A lone tyrosine is the only aromatic residue in the site addressed here, a mostly helical surface of a Yqey-like protein from Alphaproteobacteria. Leucines and alanines share the site with charged and polar side chains.

Target sequence: MLREEINVRLKEALKAKESRRVSTLRLVLAAIKDREIKARGDGSQSVVTDDEILHLLETMVRQRDEAIILYEKGNRPELASQEKEEKKIIQEFMPQQLGDEDIESAVIDAISSIGATSLKDMGSVMAKLRENYSGQMDFSKAGQLAKDRLS

Starting minibinder, 64 residues: GYEEVMRLIERALAEIENPILKAIVEYPKRRFLAGAGETPEGRRETQAIVEDIMRDDAEARRRR

Computed backbone of the complex, before any changes:
């Protein structure tokens, strides 16, 4: 189970004194706990599944991608670098990510599959990619490739 | 503590004039609220980042 793996990795990071990894894993566990609390309050099943955890991780990766863009625009490369490190730590718990060539092929296939021709179609392309590659793809890279091809 | 860092974040959002720097304060704020503010280390890190962003904004204003 991903939750147990994350806890084990946190304990290891504490022993190794890897402060960035510790802080990142604590945020992941806090997000999982918050989701569990909401599930109990809604009367739904209380156990957060590994698929729900993967969705939380994707959201956390997206948030870091957004921060990186703005930190670079603001001439804060040291802060962008910290976010990149956190992104890598989070991605360690996600399925093996597609390499750049496979991402490009997936983007081309999604565009062709939908018949996308312009930036108006970006939402449909990205929805298709997220449906087919959840947790397996760097969607920031995929989005940039799709944007470049559709503009 | 926690409340002091929250007041610093609120001050930064009110006082920063550079729209890029104002927008980037939202990310340390989000991390703080998501759990970084629950530890002394997270509070210190958040405070340092926000203060540094405010300092950059203040310096840019003086150069105008």
């Amino acid at each position: 189970m991903l939750r147990e793996e994350i806890n084990v990795r946190l304990k290891e990071a504490l022993k190794a004194k890897e402060s960035r990894r510790v802080s990142t894993l604590r945020l992941v566990l806090a997000a999982i706990k918050d989701r569990e609390i909401k599930a109990r309050g809604d009367g739904s099943q209380s156990v957060v599944t590994d698929d729900e955890i993967l969705h939380l991780l994707e959201t956390m990766v997206r948030q870091r991608d957004e921060a990186i863009i703005l930190y670079e625009k603001g001439n804060r490369p040291e802060l962008a670098s910290q976010e990149k490190e956190e992104k890598k730590i989070i991605q360690e718990f996600m399925p093996q990510q597609l390499g750049d060539e496979d991402i490009e092929s997936a983007v081309i296939d999604a565009i062709s599959s939908i018949g996308a021709t312009s930036l108006k179609d970006m939402g449909s392309v990205m929805a298709k990619l997220r449906e087919n590659y959840s947790g397996q793809m760097d969607f920031s890279k995929a989005g940039q490739l799709a944007k470049d091809r559709l503009s | 503590g926690y409340e002091e860092v929250m007041r610093l974040i609120e001050r930064a959002l009110a006082e920063i004039e550079n729209p890029i720097l104002k927008a980037i304060v939202e990310y340390p704020k989000r991390r703080f609220l998501a759990g970084a503010g629950e530890t002394p280390e997270g509070r210190r890190e958040t405070q340092a980042i926000v203060e540094d962003i405010m300092r950059d904004d203040a310096e840019a204003r003086r150069r105008r």

The binder presents its second helix to that tyrosine, target Tyr71, and its third to target Arg20, Arg76 and Leu79. Each variant is compared with the parent sequence, the design predicted to be best up to that point. All structures and binding outcomes here are computed, and none is measured in an experiment.

## Variant 1

Arginine in place of Tyr27 and isoleucine in place of Arg30, both in the binder's second helix, are favored by the calculation and carried forward. Tyr27 lies against target Glu66, Ala67 and Leu70; Arg27 meets Ala67 and Tyr71 and forms a salt bridge with Glu83, despite the nearby positive Arg64. Ile30 gives up contact with target Gln63 and a salt bridge to Glu66. Neither replacement can be credited alone.

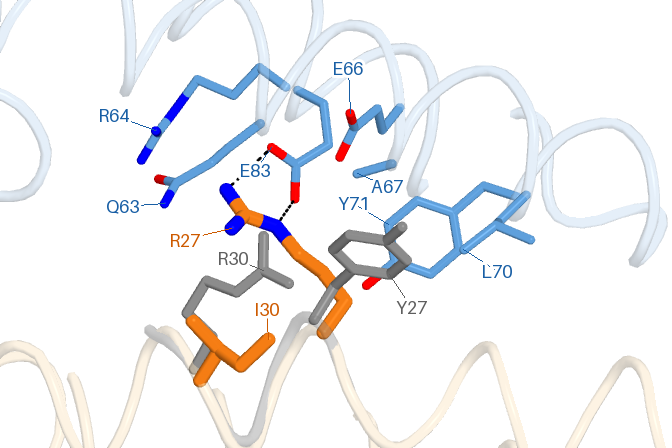
Arginine in place of Tyr27 and isoleucine in place of Arg30, old side chains gray and new ones orange, with target Glu66, Tyr71 and Glu83 in blue. Throughout, dashed lines are the polar contacts of just the one model drawn; some don't hold up in repeat predictions, and the text doesn't count them.

## Variant 2

Valine in place of Ala23 in the second helix, with aspartate in place of Ile53 in the third, is strongly disfavored. The original residues only graze target Leu70 and Arg76, respectively. The variant cannot be placed reliably on the target, and those slight contacts do not explain why.

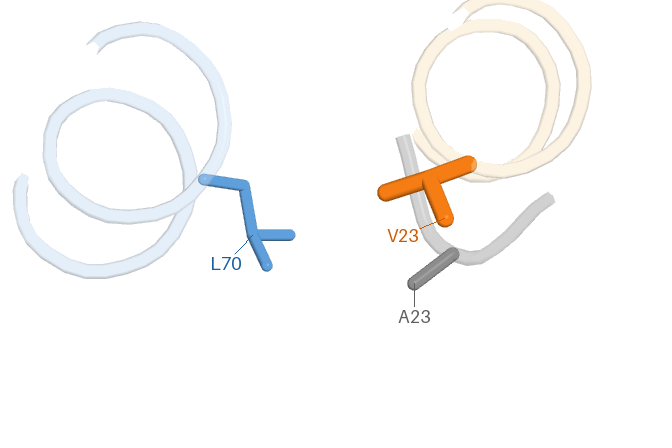
Valine in place of Ala23, beside target Leu70.

## Variant 3

Leucine in place of Pro28 in the second helix accompanies valine in place of Ala36 in a loop. The calculation favors the pair, and both enter the parent sequence. Pro28 only brushes target Tyr71, whereas Leu28 rests on Leu79, and Val36 firms up a marginal contact with target Leu27. Added nonpolar contact and a more regular helix without proline may both help. Elsewhere, binder Arg31 gains a salt bridge to Glu83, while binder Arg27 leaves Tyr71 and binder Glu45 loses its bridge to Arg20.

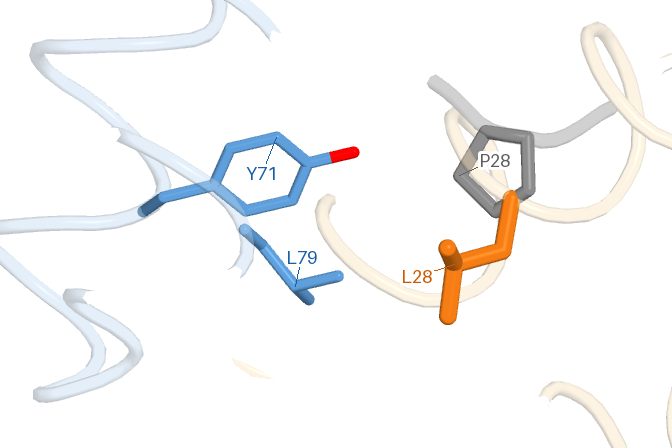
Leucine in place of Pro28, with target Tyr71 and Leu79.

## Variant 4

With glutamine in place of Arg27 and glycine in place of Asp56, the design is heavily disfavored and has no dependable bound arrangement. The replacements remove the charges that pair with target Glu83 and Arg76, respectively. Either loss could matter, and flexible glycine may also loosen the third helix.

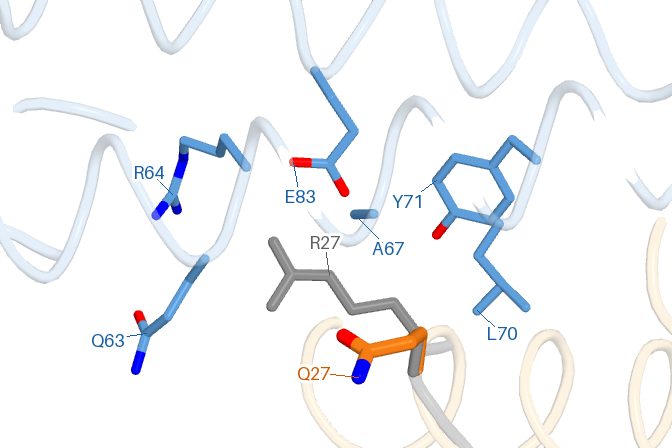
Glutamine in place of Arg27, laid onto the parent's pose near target Ala67, Tyr71 and Glu83.

## Variant 5

Lysine in place of Ala23 and threonine in place of Arg27 are strongly disfavored. Lys23 keeps the contact with target Leu70, but Thr27 loses the Glu83 salt bridge and only skims Ala67, Leu70 and Tyr71. Threonine is probably too short here, though lysine may share the cost. Binder Glu45 regains its bridge to Arg20 without rescuing the result.

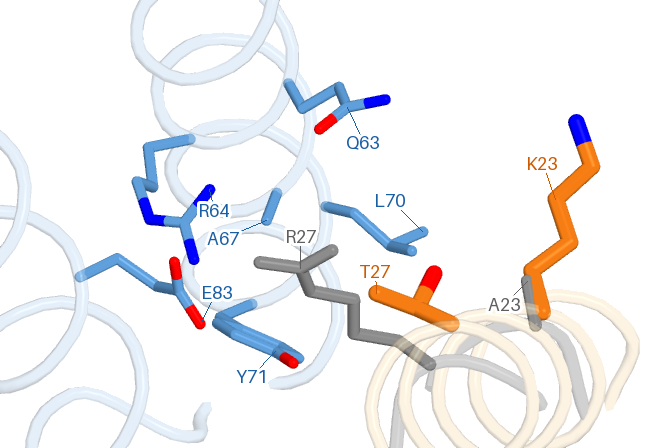
Threonine in place of Arg27 and lysine in place of Ala23, with target Ala67, Leu70, Tyr71 and Glu83.

## Variant 6

Valine in place of Ile20 and isoleucine in place of Leu28, both in the second helix, leave the prediction essentially unchanged, so the parent sequence stays. Val20 still leans on target Lys73, while Ile28 only grazes Tyr71 and Leu79. Close contact between position 28 and Leu79 appears dispensable.

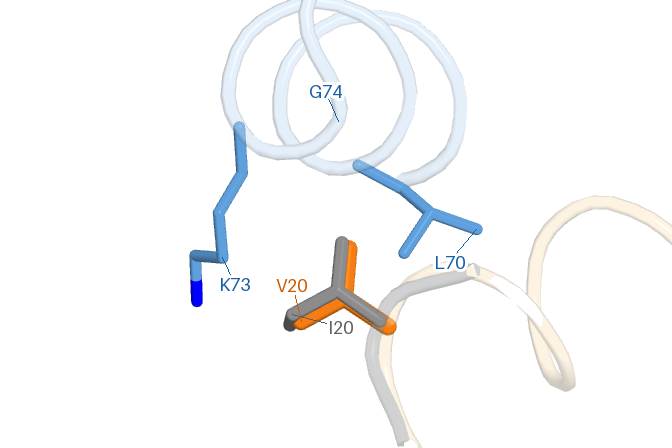
Valine in place of Ile20, near target Leu70, Lys73 and Gly74.

## Variant 7

Lysine in place of Ile20 comes with aspartate in place of Ile53. The calculation sharply disfavors them and finds no reliable complex. Ile20 offers a nonpolar surface to target Lys73, where lysine would bring a like charge. Ile53 hardly meets target Arg76, yet Asp53 is shared with variant 2 and is also suspect, perhaps because aspartate supports helices poorly.

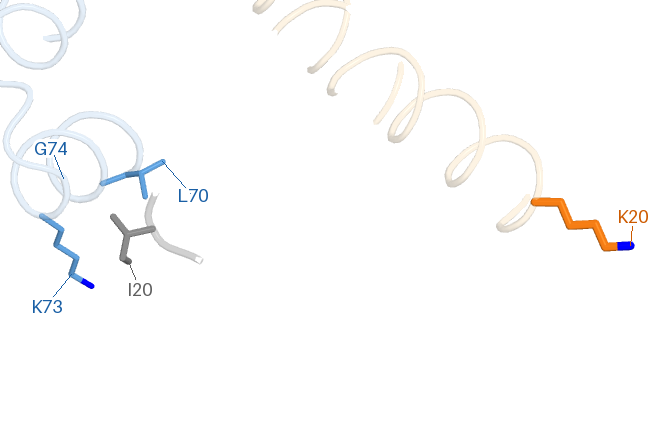
Lysine in place of Ile20, overlaid on the parent's pose beside target Leu70 and Lys73.

## Variant 8

Tyrosine in place of Arg27 and glutamine in place of Ile30 are favored, giving a new parent sequence. The restored Tyr27 now lies against target Ala67, Tyr71 and Glu83 and hydrogen-bonds to Glu83. It plausibly satisfies that carboxylate without putting a positive charge near target Arg64. Position 30 has no persistent contact before or after, so its share is unclear. Binder Glu45 also gains a salt bridge to Arg20 and a hydrogen bond to Gln82.

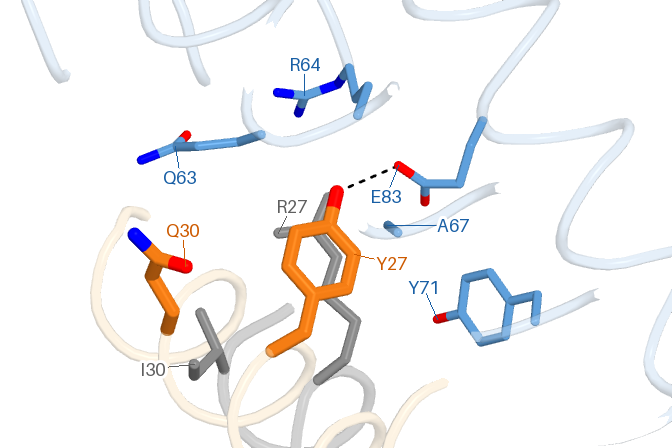
Tyrosine in place of Arg27 and glutamine in place of Ile30, with target Arg64, Ala67, Tyr71 and Glu83.

## Variant 9

For tyrosine in place of Ile24 and arginine in place of Tyr27, the result is strongly unfavorable, with no trustworthy placement. In the parent, Ile24 of the second helix fits against target Leu70 and Tyr71, and Tyr27 bonds to Glu83. Earlier parents accommodate Arg27, so crowding by the larger ring at position 24 is the likelier cause of the lost pose.

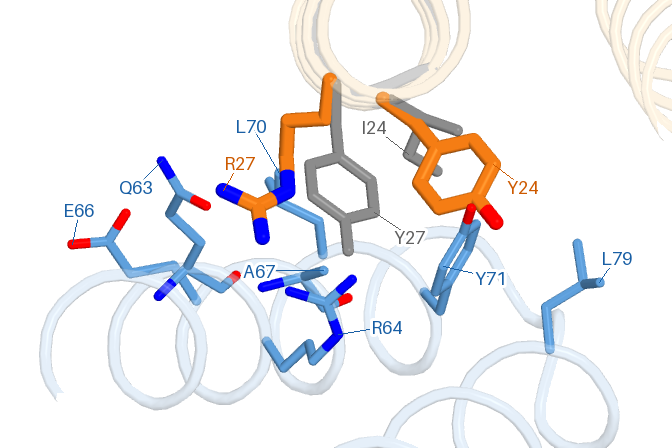
Arginine in place of Tyr27 and tyrosine in place of Ile24, laid onto the parent's pose near target Ala67, Leu70 and Tyr71.

## Variant 10

Asparagine in place of Tyr27, with methionine in place of Ile49 in the third helix, is disfavored by a wide margin. Met49 preserves the contact with target Leu79. Asn27 hydrogen-bonds to target Tyr71 but loses the ring's packing and the bond to Glu83, and binder Glu45 loses its bond to Gln82. A small polar group seems a poor substitute for the ring.

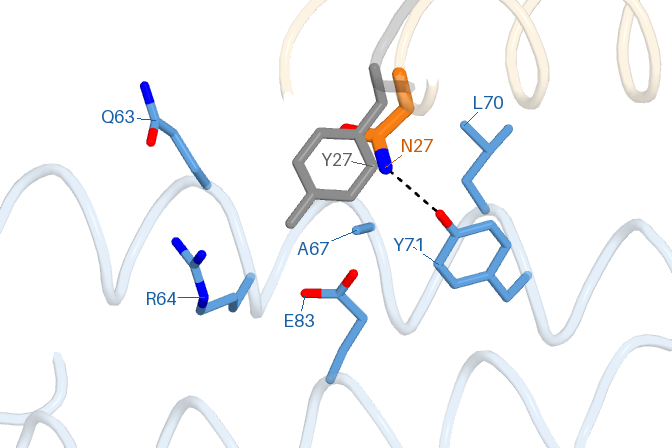
Asparagine in place of Tyr27, with target Ala67, Tyr71 and Glu83.

## Variant 11

This variant has arginine in place of Tyr27 and asparagine in place of Arg31, a helical turn further on. It is strongly disfavored. Arg27 bridges to target Glu83 but leaves Tyr71 and sits near Arg64. Arg31 pairs with target Glu83 and Glu86, whereas Asn31 scarcely reaches Glu83. The bond from binder Glu45 to Gln82 also goes. Losing the charge at 31 probably adds to the cost of losing the ring.

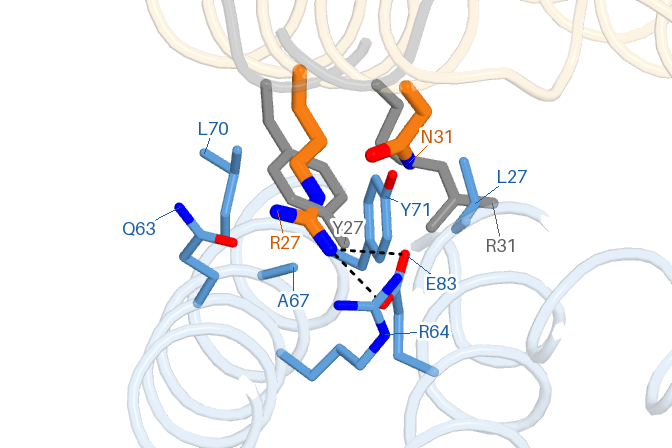
Arginine in place of Tyr27 and asparagine in place of Arg31, with target Arg64, Tyr71 and Glu83.

## Variant 12

Tryptophan in place of Ile24 and asparagine in place of Glu45, in the third helix, are heavily disfavored, and no convincing complex emerges. Tryptophan may be too bulky for isoleucine's seat on target Leu70 and Tyr71. Asparagine also removes the charge that pairs with target Arg20, so the effects cannot be separated.

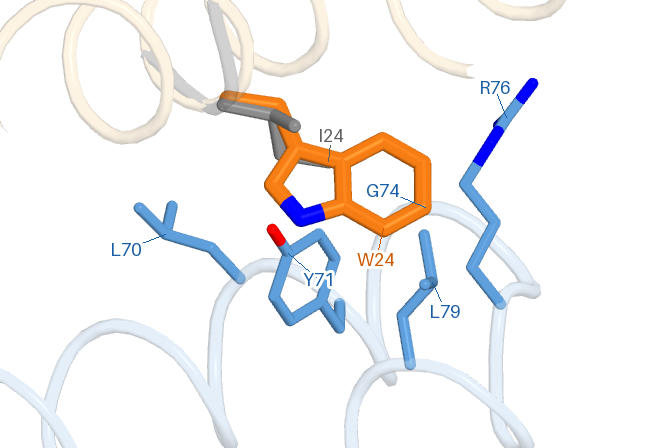
Tryptophan in place of Ile24, overlaid on the parent's pose with target Leu70, Tyr71 and Gly74.

## Variant 13

Valine in place of Ile20 and leucine in place of Ile53 are neither favored nor disfavored, and are not kept. Position 20 still rests on target Lys73, and position 53 on Arg76, which Ile53 contacts more fully in this parent. The hydrocarbon stems of these basic residues seem to accept similar aliphatic partners.

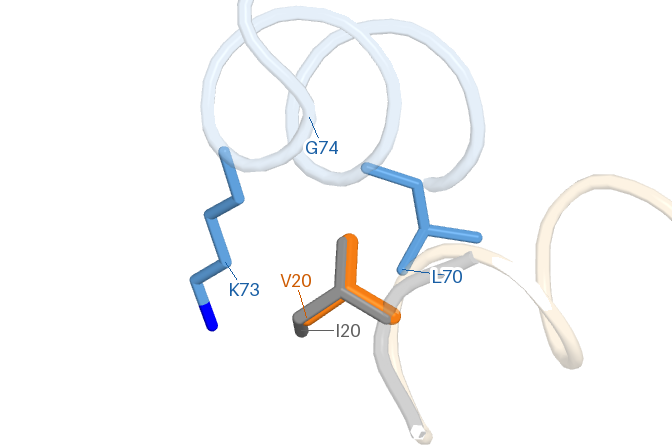
Valine in place of Ile20, beside target Leu70, Lys73 and Gly74.

## Variant 14

Glutamine in place of Tyr27 is combined with glutamate in place of Asp52 in the third helix, and the calculation disfavors the pair. Glu52 maintains the salt bridge to target Arg76. Gln27 keeps contact with target Ala67 and Tyr71 but loses Glu83, while binder Glu45 loses Gln82. The retained packing may explain why the penalty is milder than with asparagine.

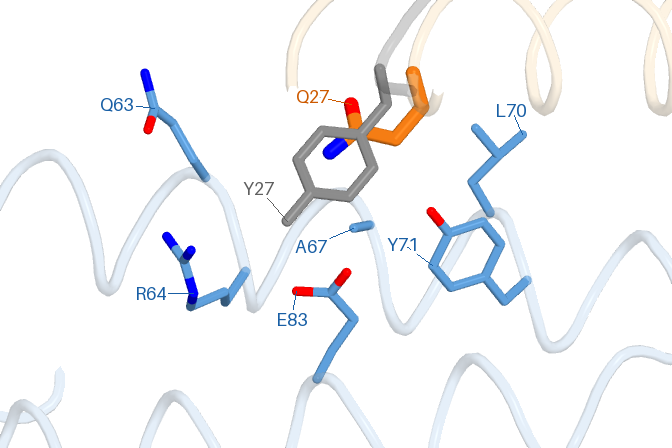
Glutamine in place of Tyr27, with target Ala67, Tyr71 and Glu83.

## Variant 15

Arginine in place of Gln30 and aspartate in place of Glu45 make little difference, and the parent sequence stands. Neither residue at position 30 holds a lasting contact. The shorter Asp45 loses the links to target Arg20 and Gln82, suggesting that they contribute little, unless Arg30 compensates in a way the contacts do not show.

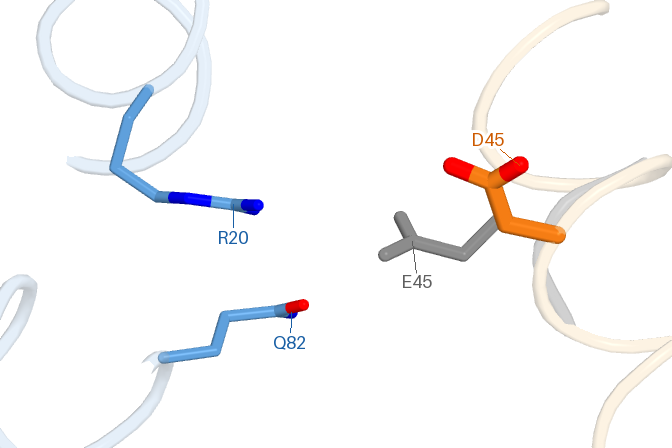
Aspartate in place of Glu45, with target Arg20 and Gln82.

## Variant 16

With glutamine in place of Arg31 and valine in place of Glu45, the design is sharply disfavored and its placement uncertain. Neutral side chains cannot reproduce the salt bridges from Arg31 to target Glu83 and Glu86, or from Glu45 to target Arg20. Variant 15 tolerates losing the Glu45 contacts, which points toward Arg31, although valine might also unsettle the third helix.

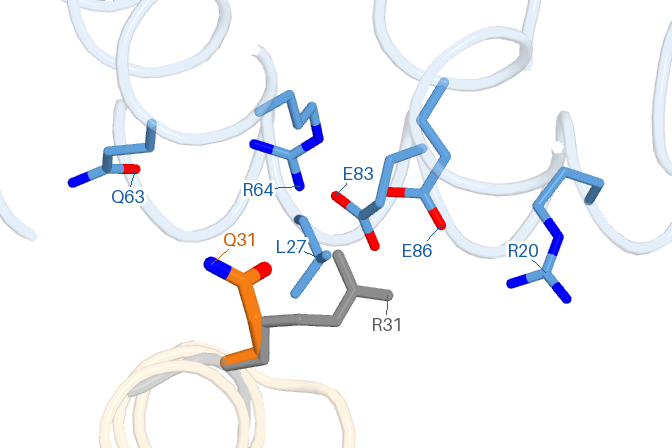
Glutamine in place of Arg31, laid onto the parent's pose near target Arg20, Glu83 and Glu86.

## Variant 17

Valine in place of Ala23 and valine in place of Leu28 come out about level with the parent sequence, which is retained. Val23 meets target Leu70 as alanine does, and position 28 only brushes target Tyr71 before and after. This tolerance of Val23, albeit in a different parent, strengthens the suspicion of Asp53 in variant 2.

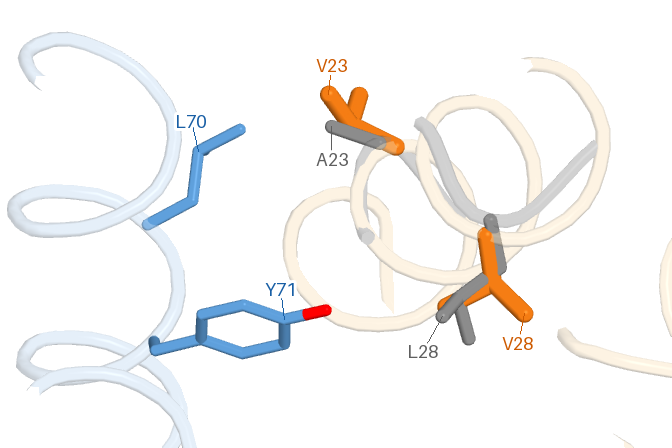
Valine in place of both Ala23 and Leu28, with target Leu70 and Tyr71.

## Variant 18

Threonine in place of Ile24 and leucine in place of Ile53 are strongly disfavored, leaving no reliable pose. Leu53 is tolerated against target Arg76 in variant 13, so Thr24 is the probable cause. It branches like isoleucine but is smaller and brings a hydroxyl to the nonpolar surface of target Leu70 and Tyr71.

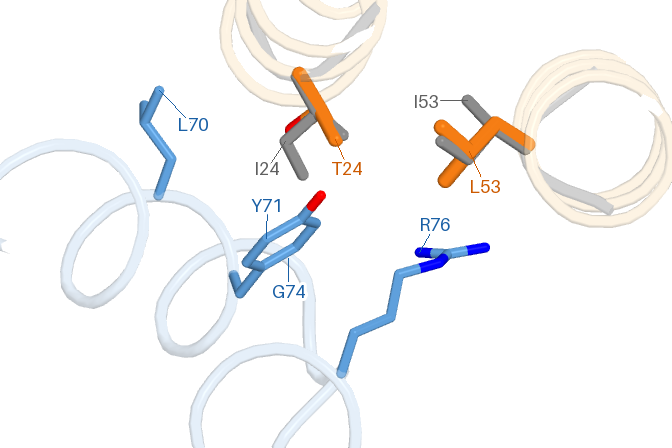
Threonine in place of Ile24 and leucine in place of Ile53, overlaid on the parent's pose with target Leu70, Tyr71 and Arg76.

## Variant 19

Leucine in place of Ala23 and aspartate in place of Ala34, both in the second helix, are roughly neutral in the calculation and are not adopted. Leu23 stays against target Leu70, and Asp34, like alanine, only skims target Leu27 and Ala30. Both positions seem to have room to spare.

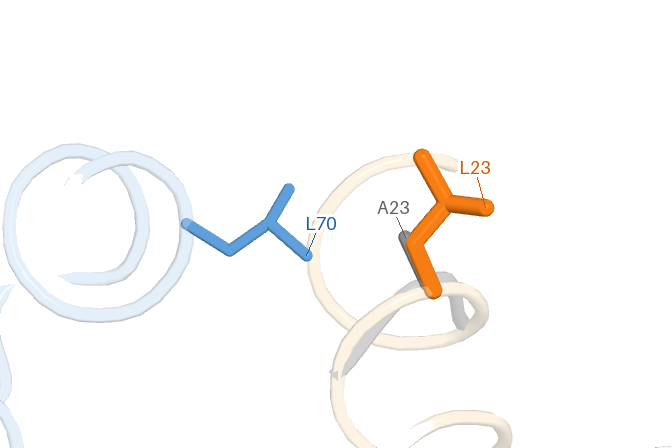
Leucine in place of Ala23, beside target Leu70.

## What the predictions favor

The best design is variant 8, which the calculation favors greatly over the start. Its net replacements are leucine in place of Pro28, glutamine in place of Arg30 and valine in place of Ala36.

Final sequence: GYEEVMRLIERALAEIENPILKAIVEYLKQRFLAGVGETPEGRRETQAIVEDIMRDDAEARRRR

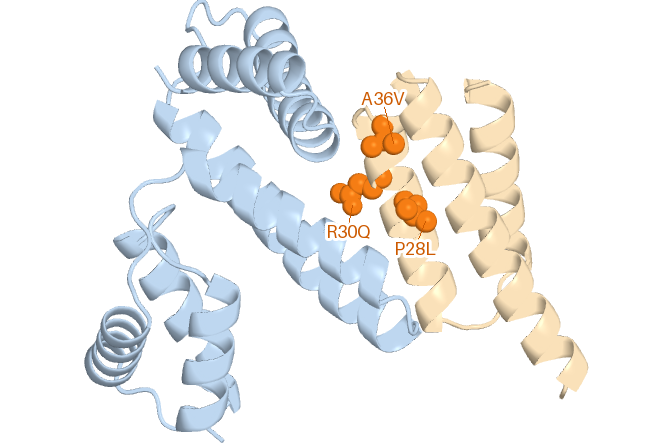
The final complex, target pale blue and binder pale orange, with side chains that differ from the start as orange spheres.

The modelled interface centers on binder positions 24, 27 and 31, along one face of the second helix. The predictions favor a medium-sized aliphatic side chain, isoleucine, at 24 against target Leu70 and Tyr71. At 27 they favor tyrosine, which covers Ala67 and Tyr71 while bonding to Glu83, and at 31 an arginine that reaches Glu83 and Glu86.

Around this center, the favored design sets aliphatic residues at 20, 23, 36, 49 and 53 against target Lys73, Leu70, Leu27, Leu79 and Arg76, respectively, with acidic residues at 52 and 56 also facing Arg76. Positions 20, 23, 28 and 53 accept other aliphatic residues, and 30, 34 and 45 allow some variation.

Because every replacement is tested with a partner, the cautions are inferences. The predictions argue against aromatic or polar residues at 24, smaller polar residues at 27, loss of the positive charge at 31 and aspartate at 53.